The chemical problem at this site on a GNAT family acetyltransferase from Alphaproteobacteria was to satisfy two kinds of surface at once: a strand edge with exposed backbone hydrogen-bonding groups, and a neighboring helix with mixed aromatic, aliphatic and polar side chains.

Target sequence: MVGTLQITFLAGLSRKGAWRGQIEAVRVAGHRRSGGIGRQMMEWAIAQCRARGCSLVQLTTDRSRADAHRFYESLGFIGSHLGYKKSL

Starting minibinder, 72 residues: MKEDEIELFLPGDKDGFKIATKILKKFMKILEKKGQKLTFTMSISDDGNFKIKVKADISEKEMKKIVKEVLS

Co-folded model of the target and the binder:
Amino acid sequence: MVGTLQITFLAGLSRKGAWRGQIEAVRVAGHRRSGGIGRQMMEWAIAQCRARGCSLVQLTTDRSRADAHRFYESLGFIGSHLGYKKSL
Amino acid sequence: MKEDEIELFLPGDKDGFKIATKILKKFMKILEKKGQKLTFTMSISDDGNFKIKVKADISEKEMKKIVKEVLS
């Protein structure tokens, strides 16, 4: 497996079902990172959200992963909010 | 109602992104009217094969019908 991406779409109640996209589990094998497959999958996912009238597409990433932060920022994501998690 | 899932394997000689787009479009149209969520997973292997997994509040039988239409 070279790369994987998971996205969840939440349908709205608007006349077009204004979807909201949540991206998770973006992984690219280290020996294939230079092939750009991660960017290709992400660009595909963003395009699907745009084409279907999503108001936003969002993701969360570990605060400690500076390489992931740079990657997502290069795609136009903005870290505008804090994510809080509580273990149960 | 319980969410079900299906997996679809696309050999490397197919345009996996194009097929994934068609599948997603059909699922979203159906689920838009129901106000339902849809989880879509794409995996690409070294030989270019795609694995697509769809999880939604639709029976596996109905999901298979949708995929069959896309691939026909």

The binder began with its second strand paired along the target's V2 to F9, and its first helix against the target's W44, Q48, R52 and W19. All structures and binding effects here, however believable, were computed and not measured. Mutations always refer to the binder.

## Variant 1: E32→K/K37→R/F40→H/I44→P

F40 and I44 both paired with the target strand, their side chains meeting the target's W44 and I37/M41, respectively. K37 touched target L10, and E32 grazed target W19. The predicted loss was large, and no reliable complex emerged. Proline lacks a backbone NH, so it probably broke the pairing, while histidine may have been too polar to replace F40.

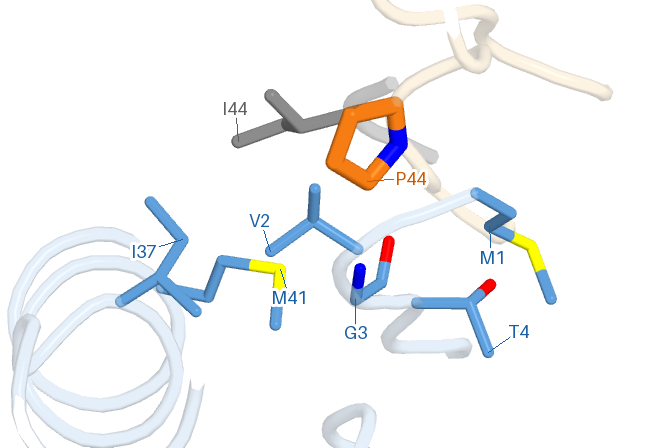
I44→P laid onto the earlier pose near target V2, G3, I37 and M41, with the old side chain gray, the new one orange and target residues blue. The close-ups each come from a single predicted structure, whose polar contacts are dashed; only those that persist from model to model count as bonds in the text.

## Variant 2: L24→F/L31→Y/T41→S

L24 sat among the target's F9, W44 and Q48, L31 touched its W19, and T41 hydrogen-bonded to its Q6. The modelled interaction got much weaker. S41 kept the bond, but F24 missed target W44, Y31 only skimmed target W19, and binder T21 lost target Q48. The larger rings may have displaced the helix.

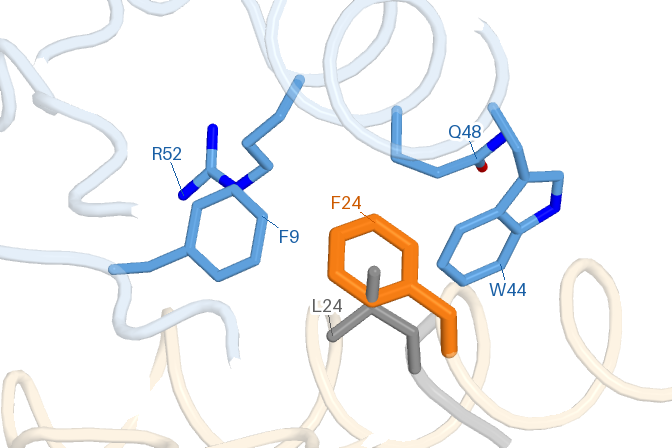
L24→F beside target F9, W44, Q48 and R52.

## Variant 3: K25→I/Q36→Y/F40→E

K25 lay against target R52 and F40 against target W44, while Q36 made only glancing contacts. This set was expected to hurt badly, and the binder could not be placed with confidence. The likeliest cause was the glutamate, since burying a carboxylate among nonpolar groups strips away its water without compensation.

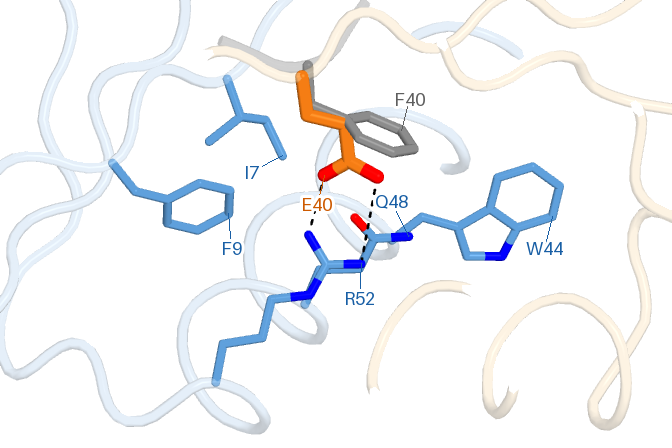
F40→E with target I7, F9 and W44.

## Variant 4: F40→L/T41→S/M42→S

F40 and M42 both reached target W44 from the paired strand, and T41 bonded to target Q6. The result was a predicted loss. Strand pairing survived, L40 met the target's I7 and F9, and S42 still touched its W44. Serine offers far less nonpolar surface than methionine, which plausibly left the interface underfilled.

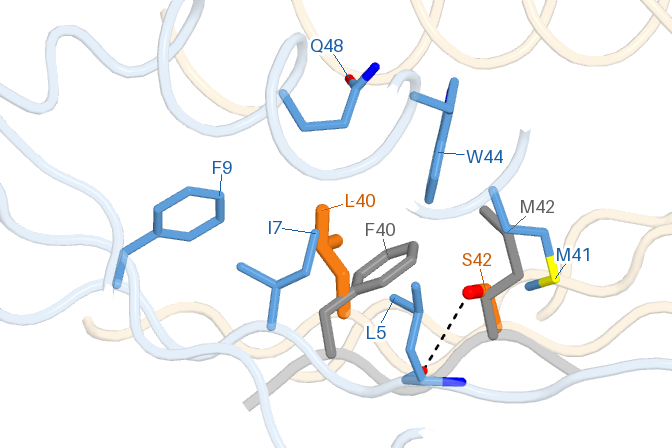
M42→S and F40→L near target L5, I7, F9 and W44.

## Variant 5: F17→V/I44→T

F17 covered the target's Q40, M41 and W44, and I44 rested on its I37 and M41. A large predicted loss followed. V17 hardly reached target W44, and T44 kept the backbone pairing but lost target M41. A hydroxyl in that hydrophobic patch may have been costly, though the two mutations were not separated.

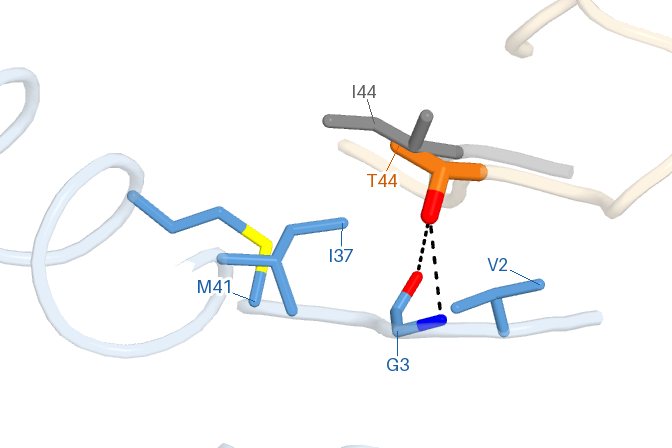
I44→T with target V2, G3, I37 and M41.

## Variant 6: A20→L/M28→Q/G35→L

A20 touched target W44, M28 bridged the target's F9, W19 and R52, and G35 brushed its A11. The modelled interaction weakened. L20 still met target W44, but Q28 retained only target R52, and binder T21 lost target Q48. A polar amide was probably a poor partner for the two aromatic rings.

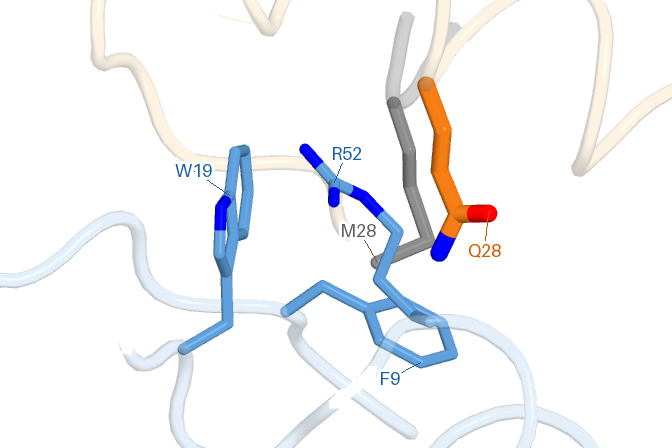
M28→Q facing target F9, W19 and R52.

## Variant 7: L24→V/L38→V/S45→T/G48→D

L24 contacted the target's F9, W44 and Q48, and L38 paired with and leaned on its F9. S45 grazed the target's N-terminus, while G48 had no lasting contact. Together the mutations gave a predicted gain, and all four were carried forward.

Both valines touched less of the target than the leucines had, yet binder F17, F40 and M42 gained target I37, F9 and M41, respectively, with F40 leaving target W44. Smaller side chains may have let their neighbors settle closer. D48 also put a negative charge loosely near target R32.

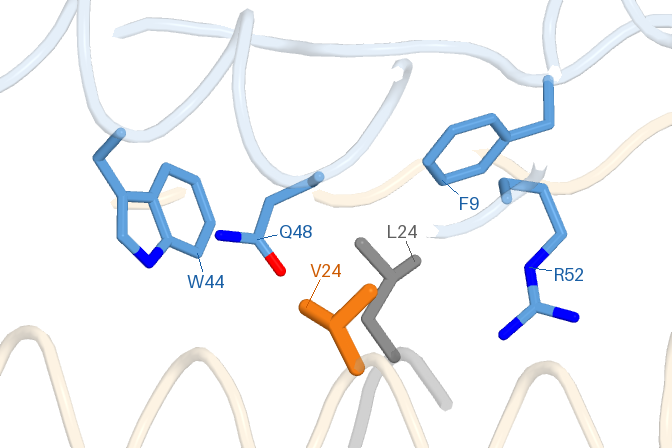
L24→V beside target F9, W44, Q48 and R52.

## Variant 8: G35→N/M42→L

In the best design so far, G35 grazed target W19, and M42 lay against the target's M41 and W44. The modelled interaction got stronger, and both mutations were kept. N35 stayed peripheral, and L42 held the backbone bonds and target W44 but not M41. The contacts did not explain the gain, though leucine's lower flexibility may have contributed.

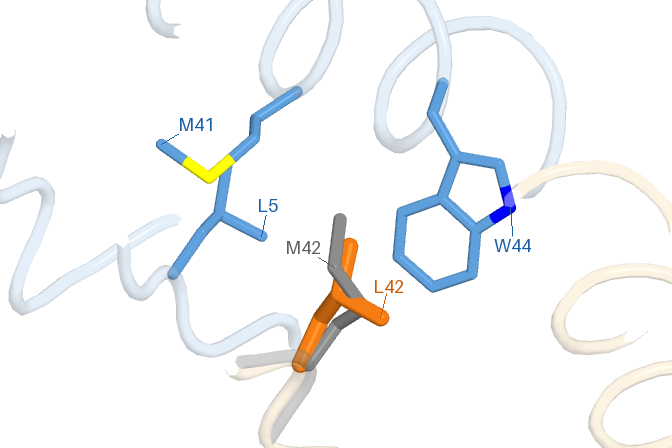
M42→L with target L5, M41 and W44.

## Variant 9: T41→A/S43→L/D46→F/I52→A

T41 and S43 hydrogen-bonded to the target's Q6 and T4, D46 hovered by its N-terminus, and I52 touched its W44. The combination was expected to hurt severely, with no dependable binding geometry. Removing both hydroxyls, shrinking I52 and placing a ring on a loop could each have played a part.

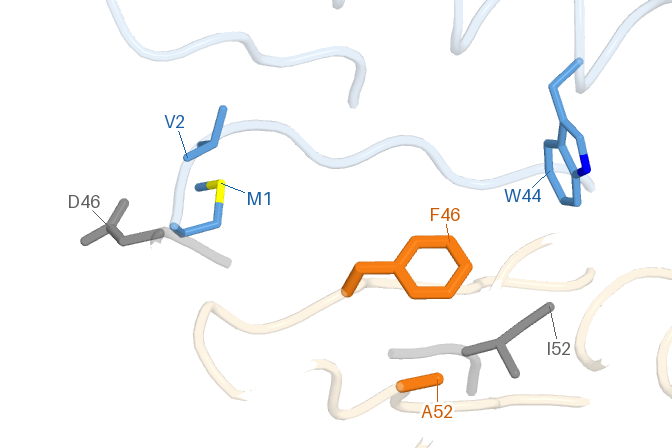
D46→F and I52→A laid onto the earlier pose near target M1, V2 and W44.

## Variant 10: M28→I/L42→H/T45→S

M28 spanned the target's F9, W19 and R52, L42 met its W44, and T45 was marginal. Predicted binding fell sharply, leaving no trustworthy complex to inspect. Polar histidine probably suited the hydrophobic site at 42 poorly, and β-branched isoleucine may have lacked methionine's reach.

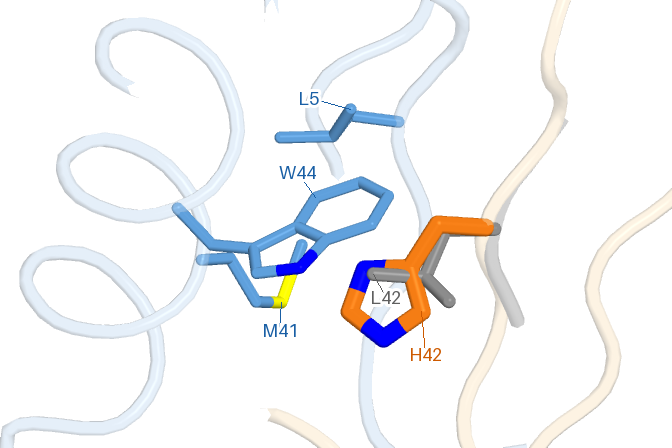
L42→H with target L5, M41 and W44.

## Variant 11: M28→F/K37→P

M28 touched the target's F9, W19 and R52, and K37 lay across its T8 and L10. The modelled interaction was essentially unchanged, so neither mutation was kept. F28 retained methionine's partners, but P37 made only faint contacts and binder Q36 lost its backbone bond to target A11. Any benefit from the ring may have been cancelled in the loop.

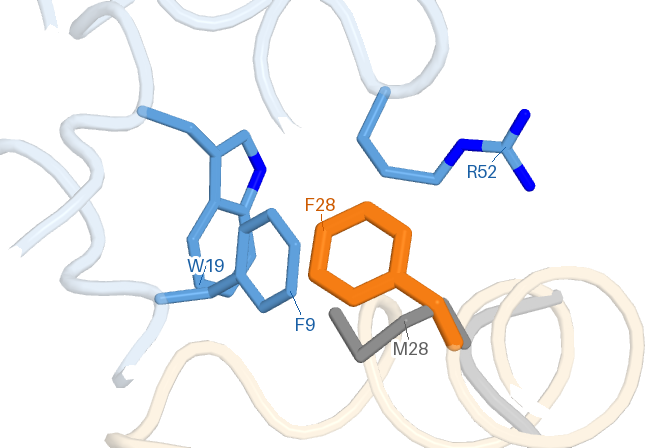
M28→F facing target F9, W19 and R52.

## Variant 12: L8→V/M28→F/F50→L

The same replacement of M28, by target F9 and W19, now came with mutations at L8 and F50, neither of which consistently touched the target. This brought a predicted gain and became the best design so far.

F28 met the target's F9, W19 and R52, while binder V24, K25 and V38 gained target Q48, R52 and F9, respectively. V8 and L50 stayed off the interface. An aromatic ring plausibly suited this patch, but repacking within the binder may have mattered as much.

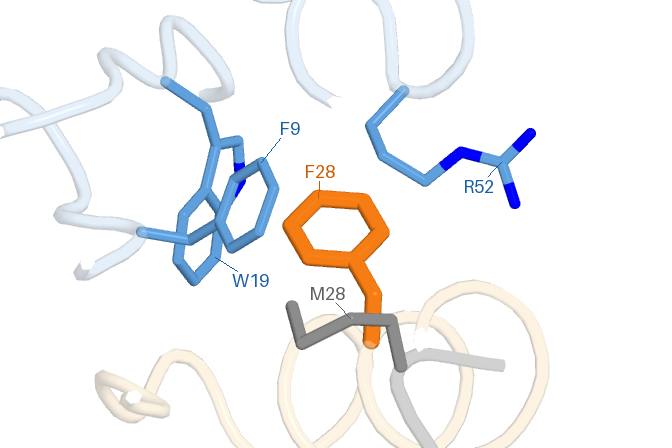
M28→F against target F9, W19 and R52.

## Variant 13: D46→E/D47→E/I58→L

D46 hydrogen-bonded to the backbone of target M1, whereas D47 and I58 had no stable partner on the target. Predicted binding stayed about level, and the variant was set aside. E46 traded its bond for contact with target V2. These conservative swaps preserved charge and probably disturbed little at the rim.

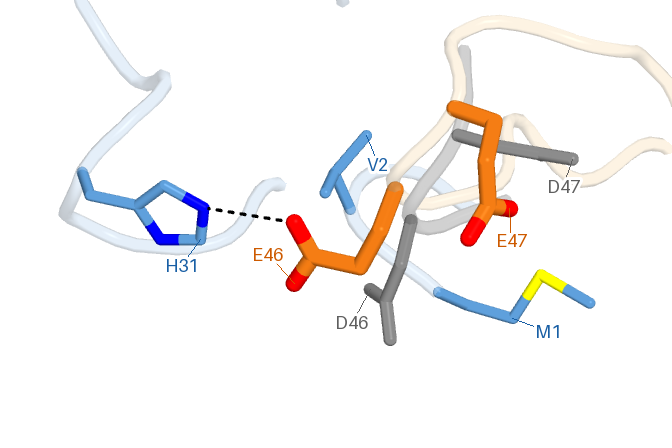
D46→E and D47→E near target M1, V2 and H31.

## Variant 14: A20→H/K25→I/E32→D/L42→R

A20 and L42 both contacted target W44, with L42 also on target M41. K25 touched target R52, and E32 target W19. The modelled interaction became far weaker. Although D32 gained a hydrogen bond to target W19, R42 lost target M41, and binder F17 and T21 lost target W44. Bulk and charge around that tryptophan likely disrupted the fit.

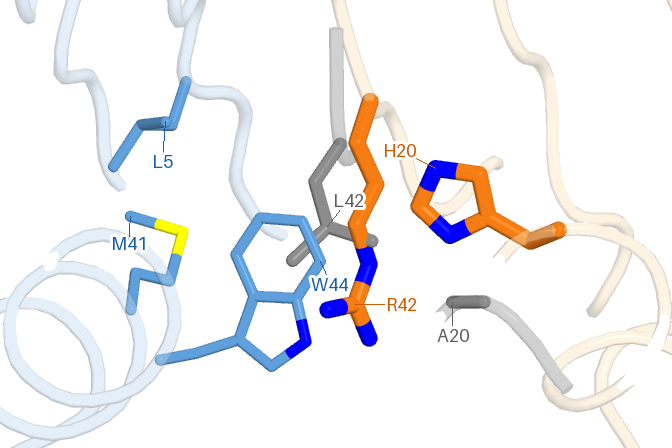
L42→R and A20→H with target L5, M41 and W44.

## Variant 15: E32→K/S72→N

E32 rested against target W19, and S72 lay outside the interface. The prediction hardly moved, and the best design so far stood. K32 still touched target W19, suggesting that this contact relied on the side chain's methylene groups more than its charge.

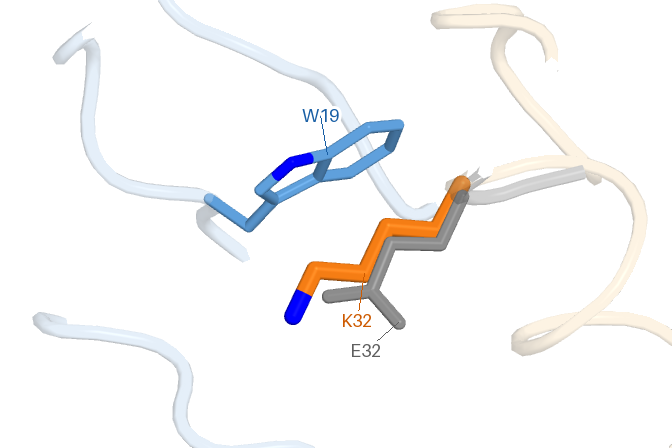
E32→K beside target W19.

## Variant 16: F17→H/E32→D/T39→L/L42→P

F17 touched the target's Q40 and W44, E32 its W19, and T39 its Q6 and T8. L42 paired backbone to backbone with target L5. There was a large predicted loss and no credible docked arrangement. Proline in the middle of the paired strand was the chief suspect, though leucine at 39 also removed a hydroxyl that had bonded to target T8.

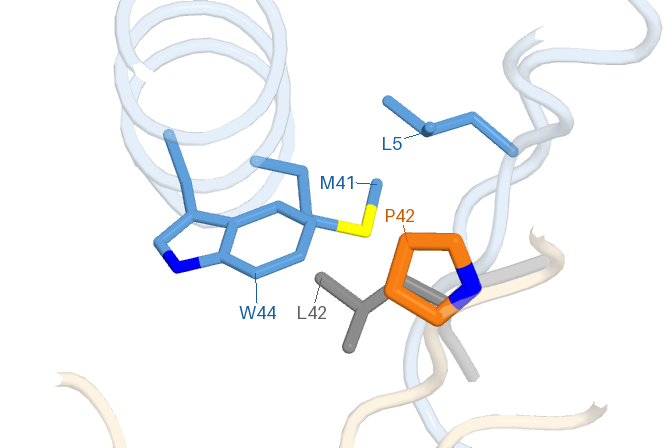
L42→P with target L5, M41 and W44.

## Variant 17: E3→V/E32→K/D46→E

E3 had no regular target contact, E32 touched target W19, and D46 bonded to target M1. These mutations were expected to hurt. K32 and E46 made the same contacts as in variants 15 and 13, so the interface offered no clear explanation. E3→V or the combined loss of negative charge may have been responsible.

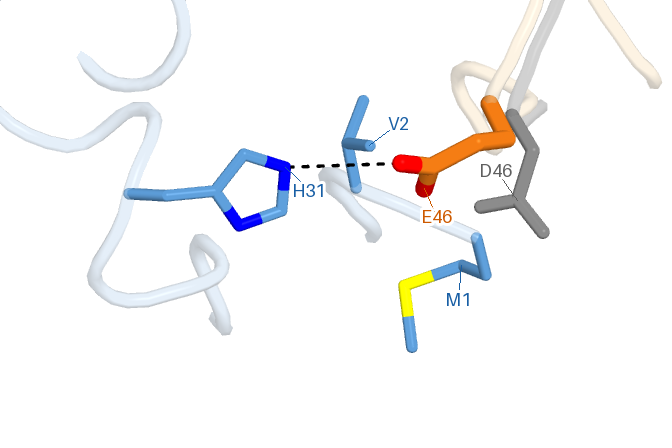
D46→E near target M1, V2 and H31.

## Variant 18: F17→W/T21→S/K37→P/V38→L

F17 contacted the target's Q40 and W44, T21 hydrogen-bonded to its W44 and Q48, and K37 and V38 lay along its T8 to L10. No appreciable change was predicted, and nothing was carried forward. W17 added target M41 and S21 kept both bonds, but binder F40 and I44 lost side-chain contact with target I7 and I37. The shifts may have balanced out.

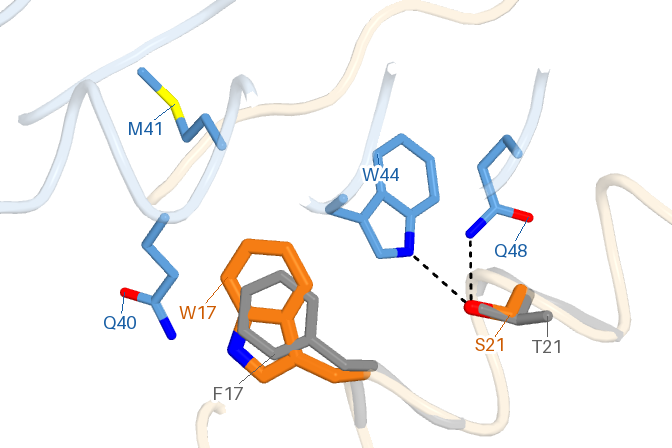
F17→W and T21→S with target Q40, M41, W44 and Q48.

## Variant 19: E5→G/F17→A/E32→K

F17 sat against the target's Q40 and W44 and E32 against its W19, while E5 lacked a consistent contact. The modelled interaction remained about as strong, and the variant was not adopted. A17 only grazed target W44, and binder A20 and I52 lost it. The ring at 17 apparently contributed less than its contacts suggested.

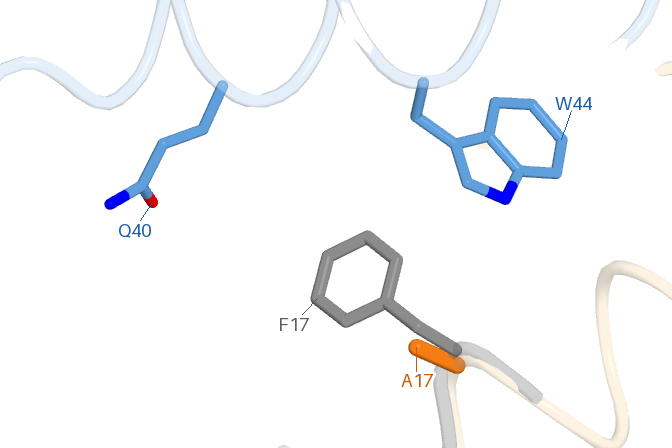
F17→A beside target Q40 and W44.

## What the predictions favored

The overall best was variant 12, with a confidently modelled interface and a large predicted gain over the start. It carried L8→V/L24→V/M28→F/G35→N/L38→V/M42→L/S45→T/G48→D/F50→L.

Final sequence: MKEDEIEVFLPGDKDGFKIATKIVKKFFKILEKKNQKVTFTLSITDDDNLKIKVKADISEKEMKKIVKEVLS

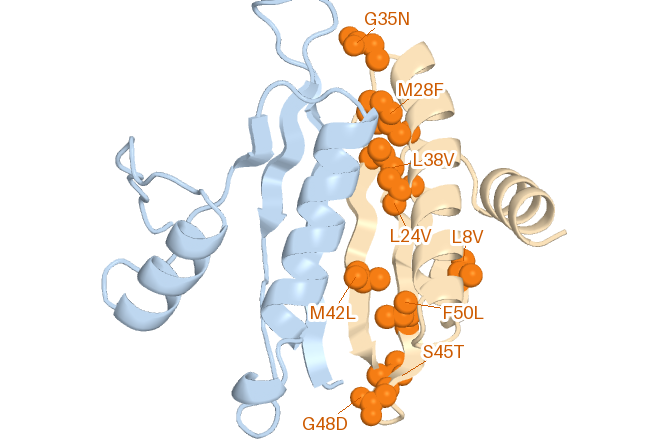
The final complex, with the target pale blue, the binder pale orange and side chains that differ from the start as orange spheres.

Because mutations always came in groups, preferences at single positions remained inferences. The predictions favored an unbroken binder strand, with 38, 40, 42 and 44 paired to the target backbone and carrying hydrophobic side chains: valine, phenylalanine, leucine and isoleucine in the best design. On the strand's other face, small hydroxyl residues at 39 and 43 suited the target's T8 and T4.

On the binder helix, they favored compact residues at 20 and 24 beside target W44, a hydroxyl at 21 for target W44 and Q48, and phenylalanine or methionine at 28 against target F9 and W19. Binder position 17 could tolerate very different sizes, and 32 either charge. The things to avoid were proline within the paired strand, polar or charged side chains at 40, 42 and 44, a polar residue at 28, and extra bulk at 20 or 24.